Interviewer: What is the target?

Designer: It is a KEOPS complex subunit from Thermococci, possibly just one domain of it. KEOPS helps make a universal modification of transfer RNA.

Target sequence: MEVKARVEIVWHYGDDAKARAIAEAIQVDNESMPEELKKSLNVQTRWVDGDVITKVKYSGEIDTLIKALDDIVFSVKIAEDSVEV

Interviewer: And the site?

Designer: Two target helices and the loop before the first. The loop runs from Val28 to Pro34, Glu35 to Lys38 start one helix, and Lys67 to Asp81 lie on the other. The surface mixes acids, such as Asp70 and Asp71, with greasy residues such as Phe74 and Ile78.

Interviewer: What binder do we start from?

Designer: An antibody Fv, with heavy chain HC and light chain LC, each numbered sequentially from its first residue.

Starting design: VH: EVQLVQSGAEVKKPGASVKVSCEASGYTFIYHTINWVRQATGQGPEWMGWMKPHSGWTGYAQKFQGRVTLTGDTSISTAYMELSSLRSEDTAVYYCARVIIYPGLSGVGPLDLWGRGTLVTVSS VL: DIVMTQSPSILSASVGDRVTITCRASQTVSTYLAWYQQKPAEAPKLLIYKASTLQSGVPSRFSGSGSGTEFTLTISSLQPDDFGIYYCQQYDGSSGNFGQGTKVEIK

Here is the predicted structure of the unmutated complex.
């Protein structure tokens, strides 16, 4: 099933240092995306006022979007665990 | 101790399949992607593919597409590489290796932890 | 597919020498490049990633530089323990291809 999607995910941490650390970790990961995936998927992560904001623009097969979103959320989980140490 | 422990050496005939296991310990298995790399005697390493234990998502080098299957079992922190339709040129040491940081939407990355390797010999 | 080419293939040097190994990518890999050392009968060992970041536990005499298609591994003062084969690996996106290797022999 082909889809066109725009997704915005906001994580509310209420702590600028934490939000920055997480967003910076996620931004490095996004830059290593496979070239084939970059043709259909744009992901940008930033931080502002204690929030992490990820914006996703996608056009392609729905299964790929689901995997990508799952991966993005999981990456944030990993970054959260790293910062709390 | 942080380690990857691989299954023992295998001797196979042409046309057979081999399945190599790679058990992780000392770190959170699902937080890292596993890559598989092989190396024939006197040759450089040859990247085969990656598997993300969290989701089961895989990517394969084009050379091995259709012959290699990478899987994992998170209940026992173990990754597997199965190579089918073996030929003599598949004789090599097969390594599993962990990516140092979660590679995001990619499966490849710097490999900071390696198994000791599993020798697979294919001979008639 | 991205081809990684190393030079030289073999390098002979004395203890204390400054050693430089180069790695060229067939297309840009940005800074997604790692360096490994491999000793006989061992798995490769990560030295440097992201072109210039030193892996934990690796001596500071190792350094890396470069971006795009040209990369350099430098050993500032070669030690007896540094003999072996060195490999670069790109990890930009869809593949993780290695160079063919550079053997460092100590005179």
């Amino acid at each position: 099933m082909e889809v066109k999607a725009r997704v915005e995910i906001v994580w509310h941490y209420g702590d600028d240092a934490k939000a920055r650390a997480i967003a910076e970790a996620i931004q490095v990961d996004n830059e290593s995306m496979p070239e084939e995936l970059k043709k259909s998927l744009n992901v940008q992560t930033r931080w502002v006022d204690g929030d992490v904001i990820t914006k996703v623009k996608y056009s392609g097969e729905i299964d790929t979007l689901i995997k990508a979103l799952d991966d993005i959320v999981f990456s944030v989980k990993i970054a959260e665990d790293s910062v709390e140490v | 101790e942080v380690q990857l422990v691989q299954s023992g050496a295998e001797v196979k005939k042409p046309g057979a399949s081999v399945k190599v296991s790679c058990e992780a310990s000392g770190y959170t298995f699902i937080y890292h992607t596993i890559n598989w790399v092989r190396q024939a005697t006197g040759q450089g390493p040859e990247w085969m593919g990656w598997m993300k234990p969290h989701s089961g998502w895989t990517g394969y080098a084009q050379k091995f597409q259709g012959r290699v299957t990478l899987t994992g079992d998170t209940s026992i922190s173990t990754a597997y590489m199965e190579l089918s339709s073996l030929r003599s040129e598949d004789t090599a040491v097969y390594y599993c290796a962990r990516v140092i940081i979660y590679p995001g939407l990619s499966g490849v990355g710097p490999l900071d932890l390696w198994g000791r390797g599993t020798l697979v010999t294919v001979s008639s | 597919d991205i081809v990684m080419t190393q030079s030289p293939s073999i390098l002979s040097a004395s203890v204390g020498d400054r050693v430089t190994i180069t790695c060229r990518a067939s297309q840009t890999v940005s800074t997604y490049l790692a360096w490994y050392q491999q000793k006989p009968a061992e798995a490769p060992k990560l030295l440097i990633y992201k072109a210039s970041t030193l892996q934990s536990g690796v001596p500071s005499r190792f350094s890396g530089s470069g971006s795009g298609t040209e990369f350099t591994l430098t050993i500032s003062s070669l030690q007896p323990d540094d003999f072996g084969i060195y490999y670069c690996q790109q990890y930009d996106g869809s593949s993780g291809n290695f160079g063919q290797g550079t053997k460092v022999e100590i005179k």

Structures and outcomes alike are computed by a prediction model, and no experiment has tested them. Each mutant is compared with the best design so far, the baseline.

Interviewer: The first edit is HC Tyr102 to Ser, in CDR-H3. What happens?

Designer: The mutant is predicted to bind more weakly, so the baseline stays. HC Tyr102 hydrogen-bonds to target Asp71 and packs against Asp71, Phe74 and Ile78. HC Ser102 keeps only a hydrogen bond, now to target Asp29. The likely reason is size: serine is too small to replace the ring's packing.

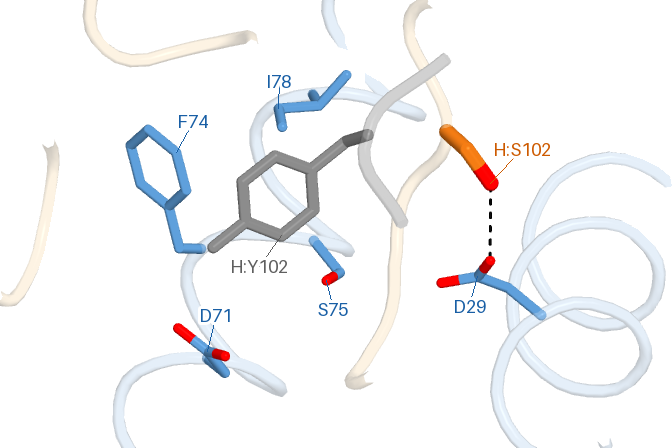
HC Tyr102 to Ser, with the old side chain gray, the new one orange and target residues including Asp71, Phe74 and Ile78 blue. In every panel, a dashed line is a polar contact in that particular model; the discussion ignores those that don't recur across predictions.

Interviewer: Next come two edits together, HC His54 to Val in CDR-H2 and LC Gly93 to Leu in CDR-L3.

Designer: That mutant is predicted to bind far more weakly, and the baseline is unchanged. HC His54 hydrogen-bonds to target Asp70 and packs on Phe74, while LC Gly93 only grazes Pro34. The model can't place the mutant reliably, so there are no new contacts to read. Valine can't make histidine's side-chain hydrogen bond, which may contribute, but the two edits can't be separated.

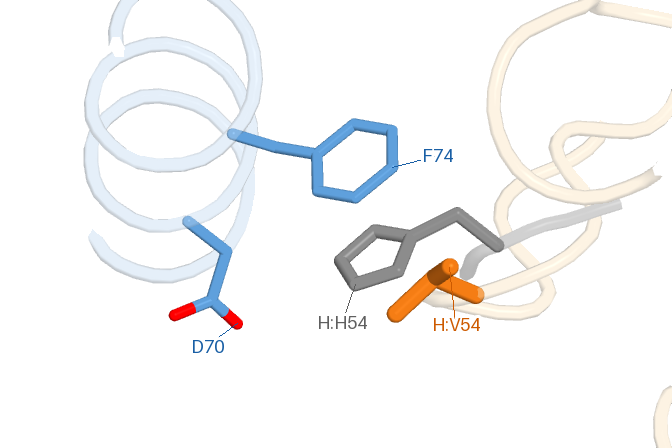
HC His54 to Val, near target Asp70 and Phe74.

Interviewer: What about LC Asp92 to Phe, in CDR-L3?

Designer: It is predicted to bind more tightly, and becomes the baseline. LC Asp92 sits close to target Glu35, and both are negative. LC Phe92 instead packs on target Glu31 and Ser32. Nearby, LC Gly93 gains a backbone-to-backbone hydrogen bond with Ser32, though HC Pro103 and LC Tyr32 each lose a hydrogen bond. Removing a repulsive charge probably helps.

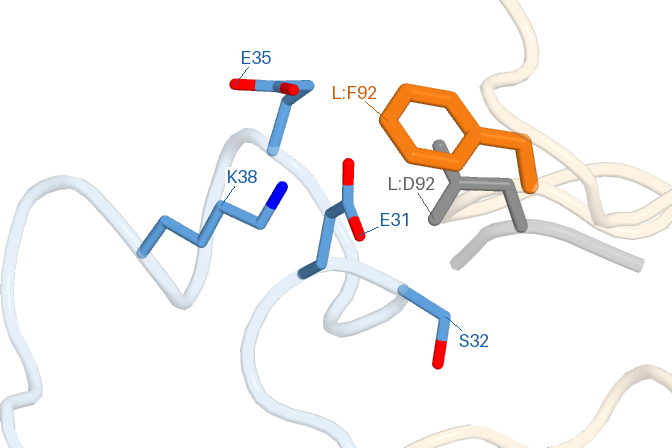
LC Asp92 to Phe, with target Glu31, Ser32, Glu35 and Lys38.

Interviewer: Now HC Tyr31 to His in CDR-H1, with HC Pro103 to Asn in CDR-H3.

Designer: Together they are predicted to bind more tightly, and both edits are carried forward. On paper, that is surprising. HC Tyr31 packs on target Phe74, Ile78 and Asp81 and hydrogen-bonds to Asp81; HC His31 keeps only Ile78. Position 103 has no steady contact before or after. Elsewhere HC Trp57 reaches target Leu37 and HC Tyr102 reaches Ser75, but these shifts don't clearly explain the gain, or say which edit matters.

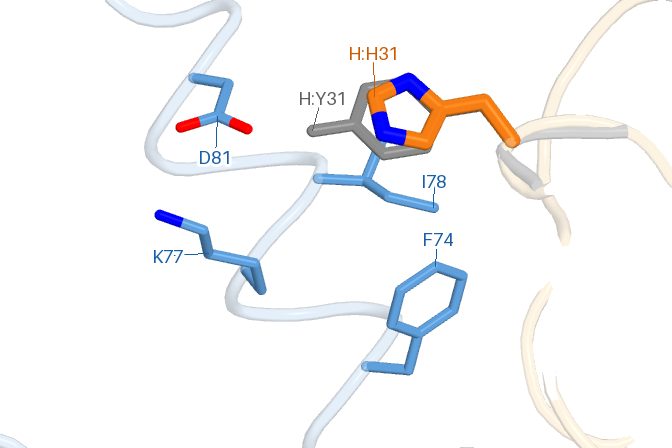
HC Tyr31 to His, with target Phe74, Lys77, Ile78 and Asp81.

Interviewer: Three edits next: HC Thr58 to Pro in CDR-H2, LC Phe92 to Ser and LC Gly93 to Ser.

Designer: This mutant is predicted to bind far more weakly, so none is kept. LC Phe92 loses its packing on target Glu31 and Ser32; LC Ser92 has a backbone-to-backbone hydrogen bond with Glu35 instead. LC Gly93 gives up its own such bond with Ser32. HC position 58 touches nothing steadily either way. The whole pose shifts, and both HC Trp57 and HC Tyr102 stop packing on target Asp71. Losing the aromatic ring may be part of it, but the blame can't be divided.

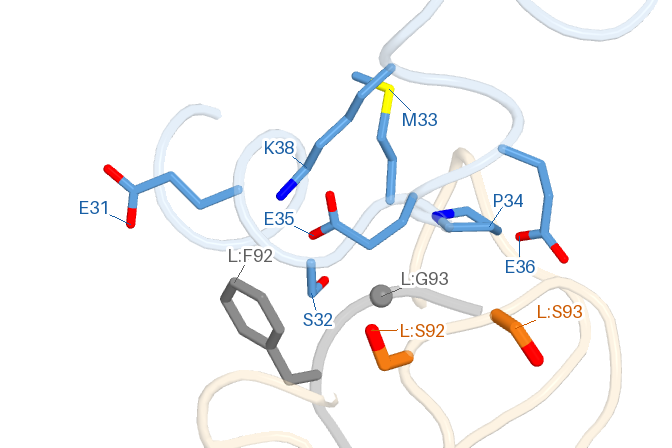
LC Phe92 to Ser and LC Gly93 to Ser, near target Glu31, Ser32, Pro34 and Glu35.

Interviewer: And HC Leu105 to Val, HC Ser106 to Gly and LC Phe92 to Trp?

Designer: Again the prediction is far weaker binding, and the baseline holds. HC Leu105 packs on target Val28, Leu41, Val43, Ala68 and Ile72, and its backbone hydrogen-bonds to Asp71. HC Val105 keeps Ala68 and Ile72, adds Met33, and loses the rest. Position 106 makes only slight contact in both forms. LC Trp92 packs on Glu31 but no longer on Ser32. Valine's smaller side chain may fill the greasy pocket less well, though three edits changed at once.

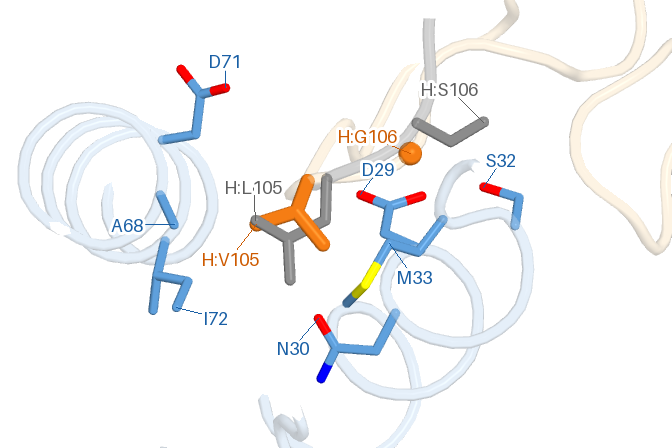
HC Leu105 to Val and HC Ser106 to Gly, around target Met33, Ala68, Asp71 and Ile72.

Interviewer: With so many acids nearby, how does HC Leu105 to Arg do, alongside LC Ser94 to Tyr?

Designer: Far worse: the mutant is predicted to bind much more weakly, and the baseline stays. HC Arg105 does form salt bridges with target Asp29 and Asp71 and a hydrogen bond to Ser75. It gives up leucine's packing on Val28, Leu41, Val43 and Ala68. LC Tyr94 packs on Pro34 but not on Glu35, as LC Ser94 does. A plausible reading is that a charged side chain suits this greasy spot poorly, even with acids in reach.

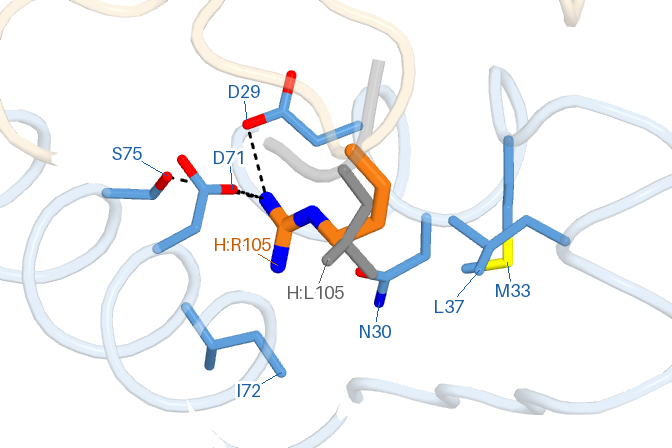
HC Leu105 to Arg, with target Asp29, Met33, Asp71, Ile72 and Ser75.

Interviewer: Three CDR-H3 edits now: HC Ile100 to Leu, HC Ile101 to Gly and HC Gly104 to Ala.

Designer: They are predicted to bind more tightly as a set, and all three join the baseline. Positions 100 and 101 have no steady target contact before or after, and position 104 brushes target Val28, Asp71 and Ser75 in both forms. LC Ser94 gains a hydrogen bond to the backbone of target Glu35, while HC Leu105 loses Leu41 and Val43. The contacts don't explain the improvement.

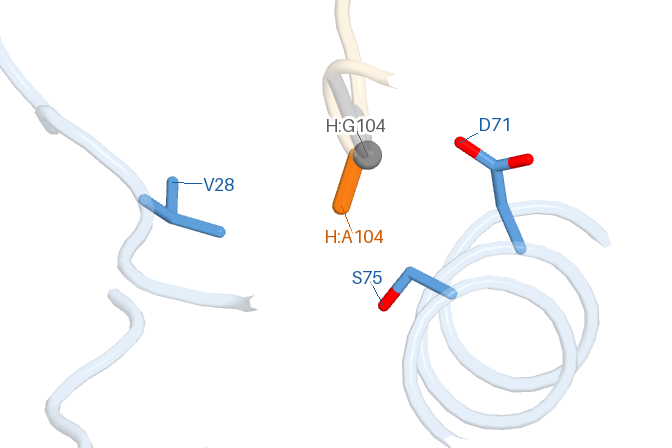
HC Gly104 to Ala, beside target Val28, Asp71 and Ser75.

Interviewer: Next, HC Ser106 to Pro with LC Tyr32 to Asn, in CDR-L1.

Designer: The pair is predicted to bind far more weakly and is dropped. LC Tyr32 hydrogen-bonds to target Asp29 and packs on Asp29 and Ser32; LC Asn32 merely grazes Ser32. HC Pro106 makes slight contact with Ser32 and Pro34, where serine lightly touches Asp71. Losing the tyrosine ring probably costs packing, but proline's share is unknown.

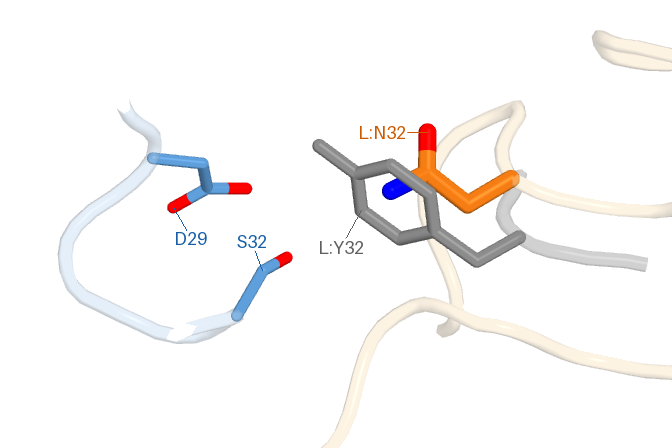
LC Tyr32 to Asn, facing target Asp29 and Ser32.

Interviewer: HC Trp57 to Glu in CDR-H2, plus HC Ala104 to His?

Designer: Much weaker binding is predicted, leaving the baseline as it was. HC Trp57 packs on target Leu37, Lys67 and Asp71. HC Glu57 gains a salt bridge with Lys67, but sits near Asp71 with the same charge. HC His104 packs on Asp71 and Ser75, yet the pose shifts and HC Tyr102 loses its contacts with Asp71 and Phe74. Repulsion from Asp71 may contribute, but the edits aren't isolated.

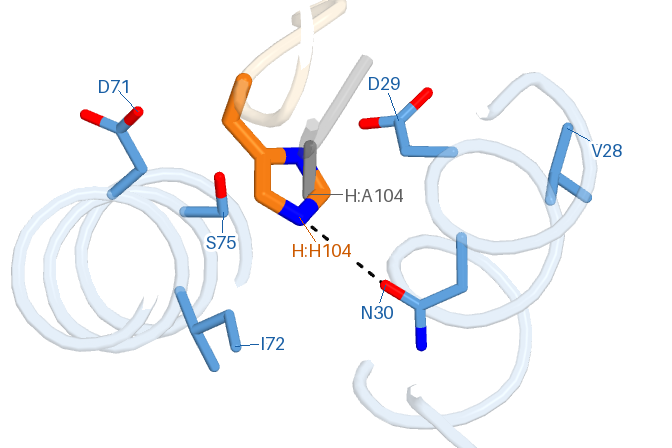
HC Ala104 to His, near target Val28, Asp71 and Ser75.

Interviewer: Back to the light chain: LC Phe92 to Met, alone.

Designer: It is predicted to bind about as tightly as the baseline, which therefore stays. LC Met92 packs on target Glu31 and Ser32, just as phenylalanine does. Presumably a large, uncharged side chain is enough here, aromatic or not.

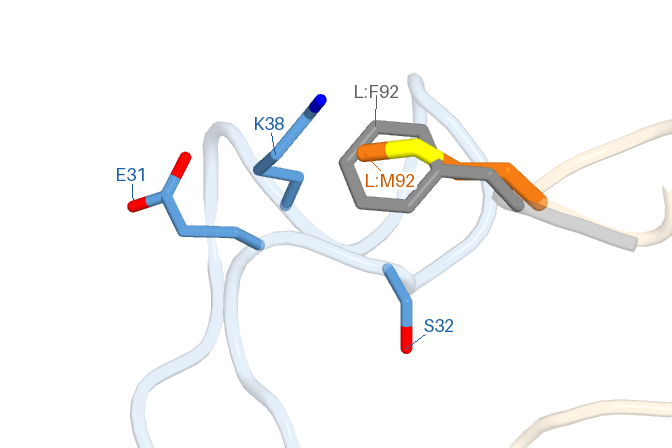
LC Phe92 to Met, with target Glu31, Ser32 and Lys38.

Interviewer: And LC Phe92 to Asp, also alone?

Designer: That mutant is predicted to bind more weakly. LC Asp92 only skims target Glu31 and Ser32, and the hydrogen bonds from LC Gly93 to Ser32 and LC Ser94 to Glu35 disappear. The baseline keeps phenylalanine. A negative side chain beside an acidic stretch of target is a likely handicap.

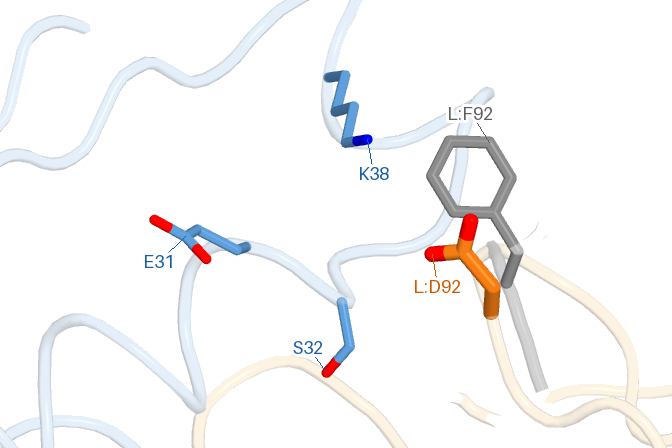
LC Phe92 to Asp, with target Glu31, Ser32 and Lys38.

Interviewer: What if HC Ser106 becomes Trp, with nothing else changed?

Designer: It is predicted to bind far more weakly, although it adds contacts. HC Ser106 barely touches target Asp71. HC Trp106 packs on Ser32, Met33, Pro34 and Leu37 and hydrogen-bonds to the backbone of Asp29. In exchange, HC Trp57 loses Leu37, LC Phe92 loses Glu31 and LC Ser94 loses its hydrogen bond. The bulk probably displaces its neighbors, so the baseline keeps serine.

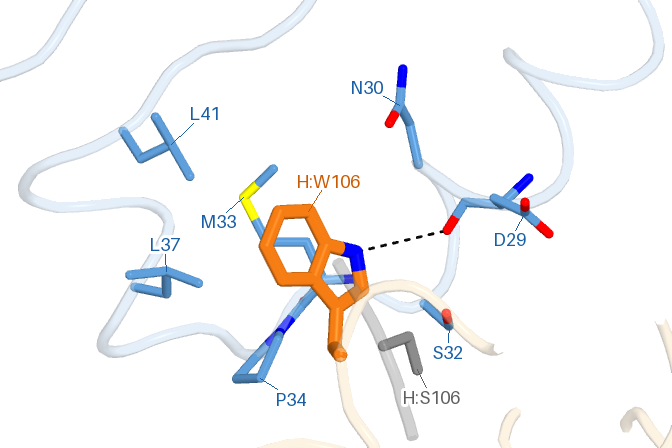
HC Ser106 to Trp, among target Asp29, Ser32, Met33, Pro34 and Leu37.

Interviewer: Three more together: HC Lys52 to Thr in CDR-H2, HC Leu105 to Phe and LC Tyr32 to Thr.

Designer: The prediction is far weaker binding, and the baseline is untouched. HC Lys52 has a salt bridge with target Asp71; HC Thr52 has no steady contact. LC Thr32 likewise loses everything tyrosine holds on Asp29 and Ser32. HC Phe105 actually packs more widely, adding Met33, Leu37 and Leu41. The pose shifts too. Losing lysine's positive charge opposite Asp71 is a reasonable suspect, not a proven one.

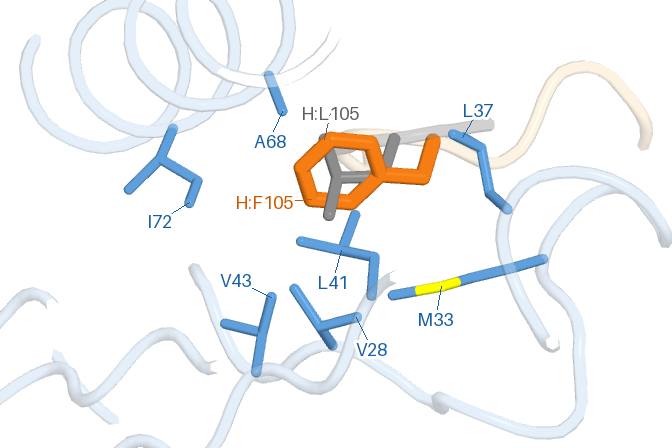
HC Leu105 to Phe, among target Val28, Met33, Leu37, Ala68 and Ile72.

Interviewer: HC His54 to Asp, HC Ser55 to Thr and LC Ser94 to Asp?

Designer: This one is also predicted to bind far more weakly, so the baseline remains. HC His54 packs on target Phe74, and HC Asp54 has no steady contact. HC position 55 brushes Asp70 either way. LC Asp94 keeps the hydrogen bond to Glu35's backbone and adds packing on Pro34 and Glu35. Two new negative charges near an acidic surface probably hurt, though neither is tested alone.

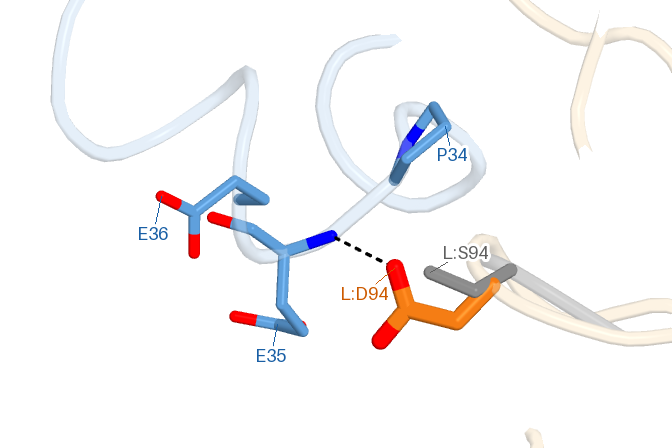
LC Ser94 to Asp, near target Pro34, Glu35 and Glu36.

Interviewer: LC Tyr32 to Trp with LC Gly93 to Tyr?

Designer: Predicted to bind more weakly; neither edit is kept. LC Trp32 only grazes target Asp29, losing tyrosine's hydrogen bond and its packing on Ser32. LC Tyr93 loses the backbone bond to Ser32 and barely meets Glu35. Bulkier side chains may fit poorly here, but the pair can't be split.

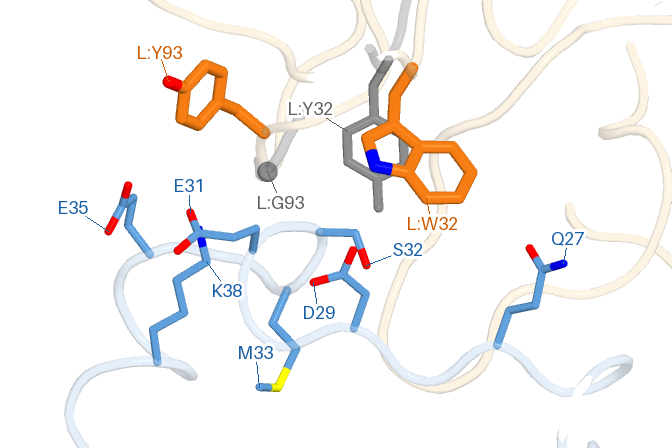
LC Tyr32 to Trp and LC Gly93 to Tyr, with target Asp29, Glu31, Ser32 and Glu35.

Interviewer: So which design ends up best?

Designer: The baseline set by the three CDR-H3 edits at 100, 101 and 104. It also carries LC Phe92, HC His31 and HC Asn103, and is predicted to bind far more tightly than the start.

Final design: VH: EVQLVQSGAEVKKPGASVKVSCEASGYTFIHHTINWVRQATGQGPEWMGWMKPHSGWTGYAQKFQGRVTLTGDTSISTAYMELSSLRSEDTAVYYCARVLGYNALSGVGPLDLWGRGTLVTVSS VL: DIVMTQSPSILSASVGDRVTITCRASQTVSTYLAWYQQKPAEAPKLLIYKASTLQSGVPSRFSGSGSGTEFTLTISSLQPDDFGIYYCQQYFGSSGNFGQGTKVEIK

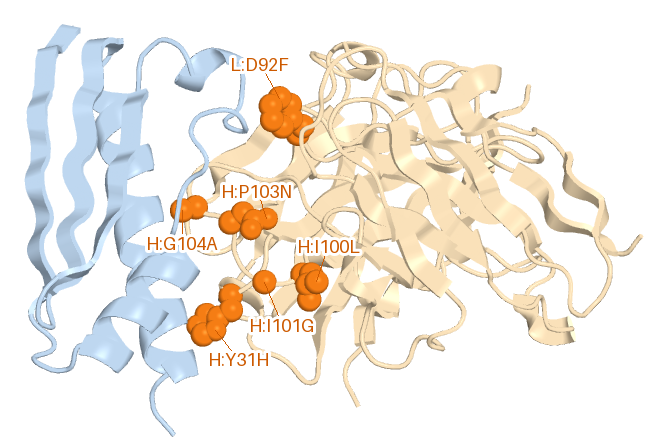
The whole final complex, target pale blue and binder pale orange, with side chains that differ from the start as orange spheres.

Interviewer: What does this target want from a binder?

Designer: The predictions favor a large, uncharged side chain at LC 92: phenylalanine and methionine do equally well, and aspartate is worse. They favor tyrosine over serine at HC 102, against target Asp71 and Phe74, and a small residue at HC 106, where tryptophan alone is costly.

The rest is less certain, because those edits came in groups. Leucine at HC 105 sits among greasy target residues, and mutants with valine, arginine or phenylalanine there all do far worse. Keeping HC Lys52 opposite Asp71, HC His54 and HC Trp57 on the helix, and LC Tyr32, Gly93 and Ser94 along the loop and first helix also looks prudent. Avoid adding negative charge near the target's acids, and don't count contacts alone: HC Arg105 and HC Trp106 both gain some and are still predicted to bind far more weakly.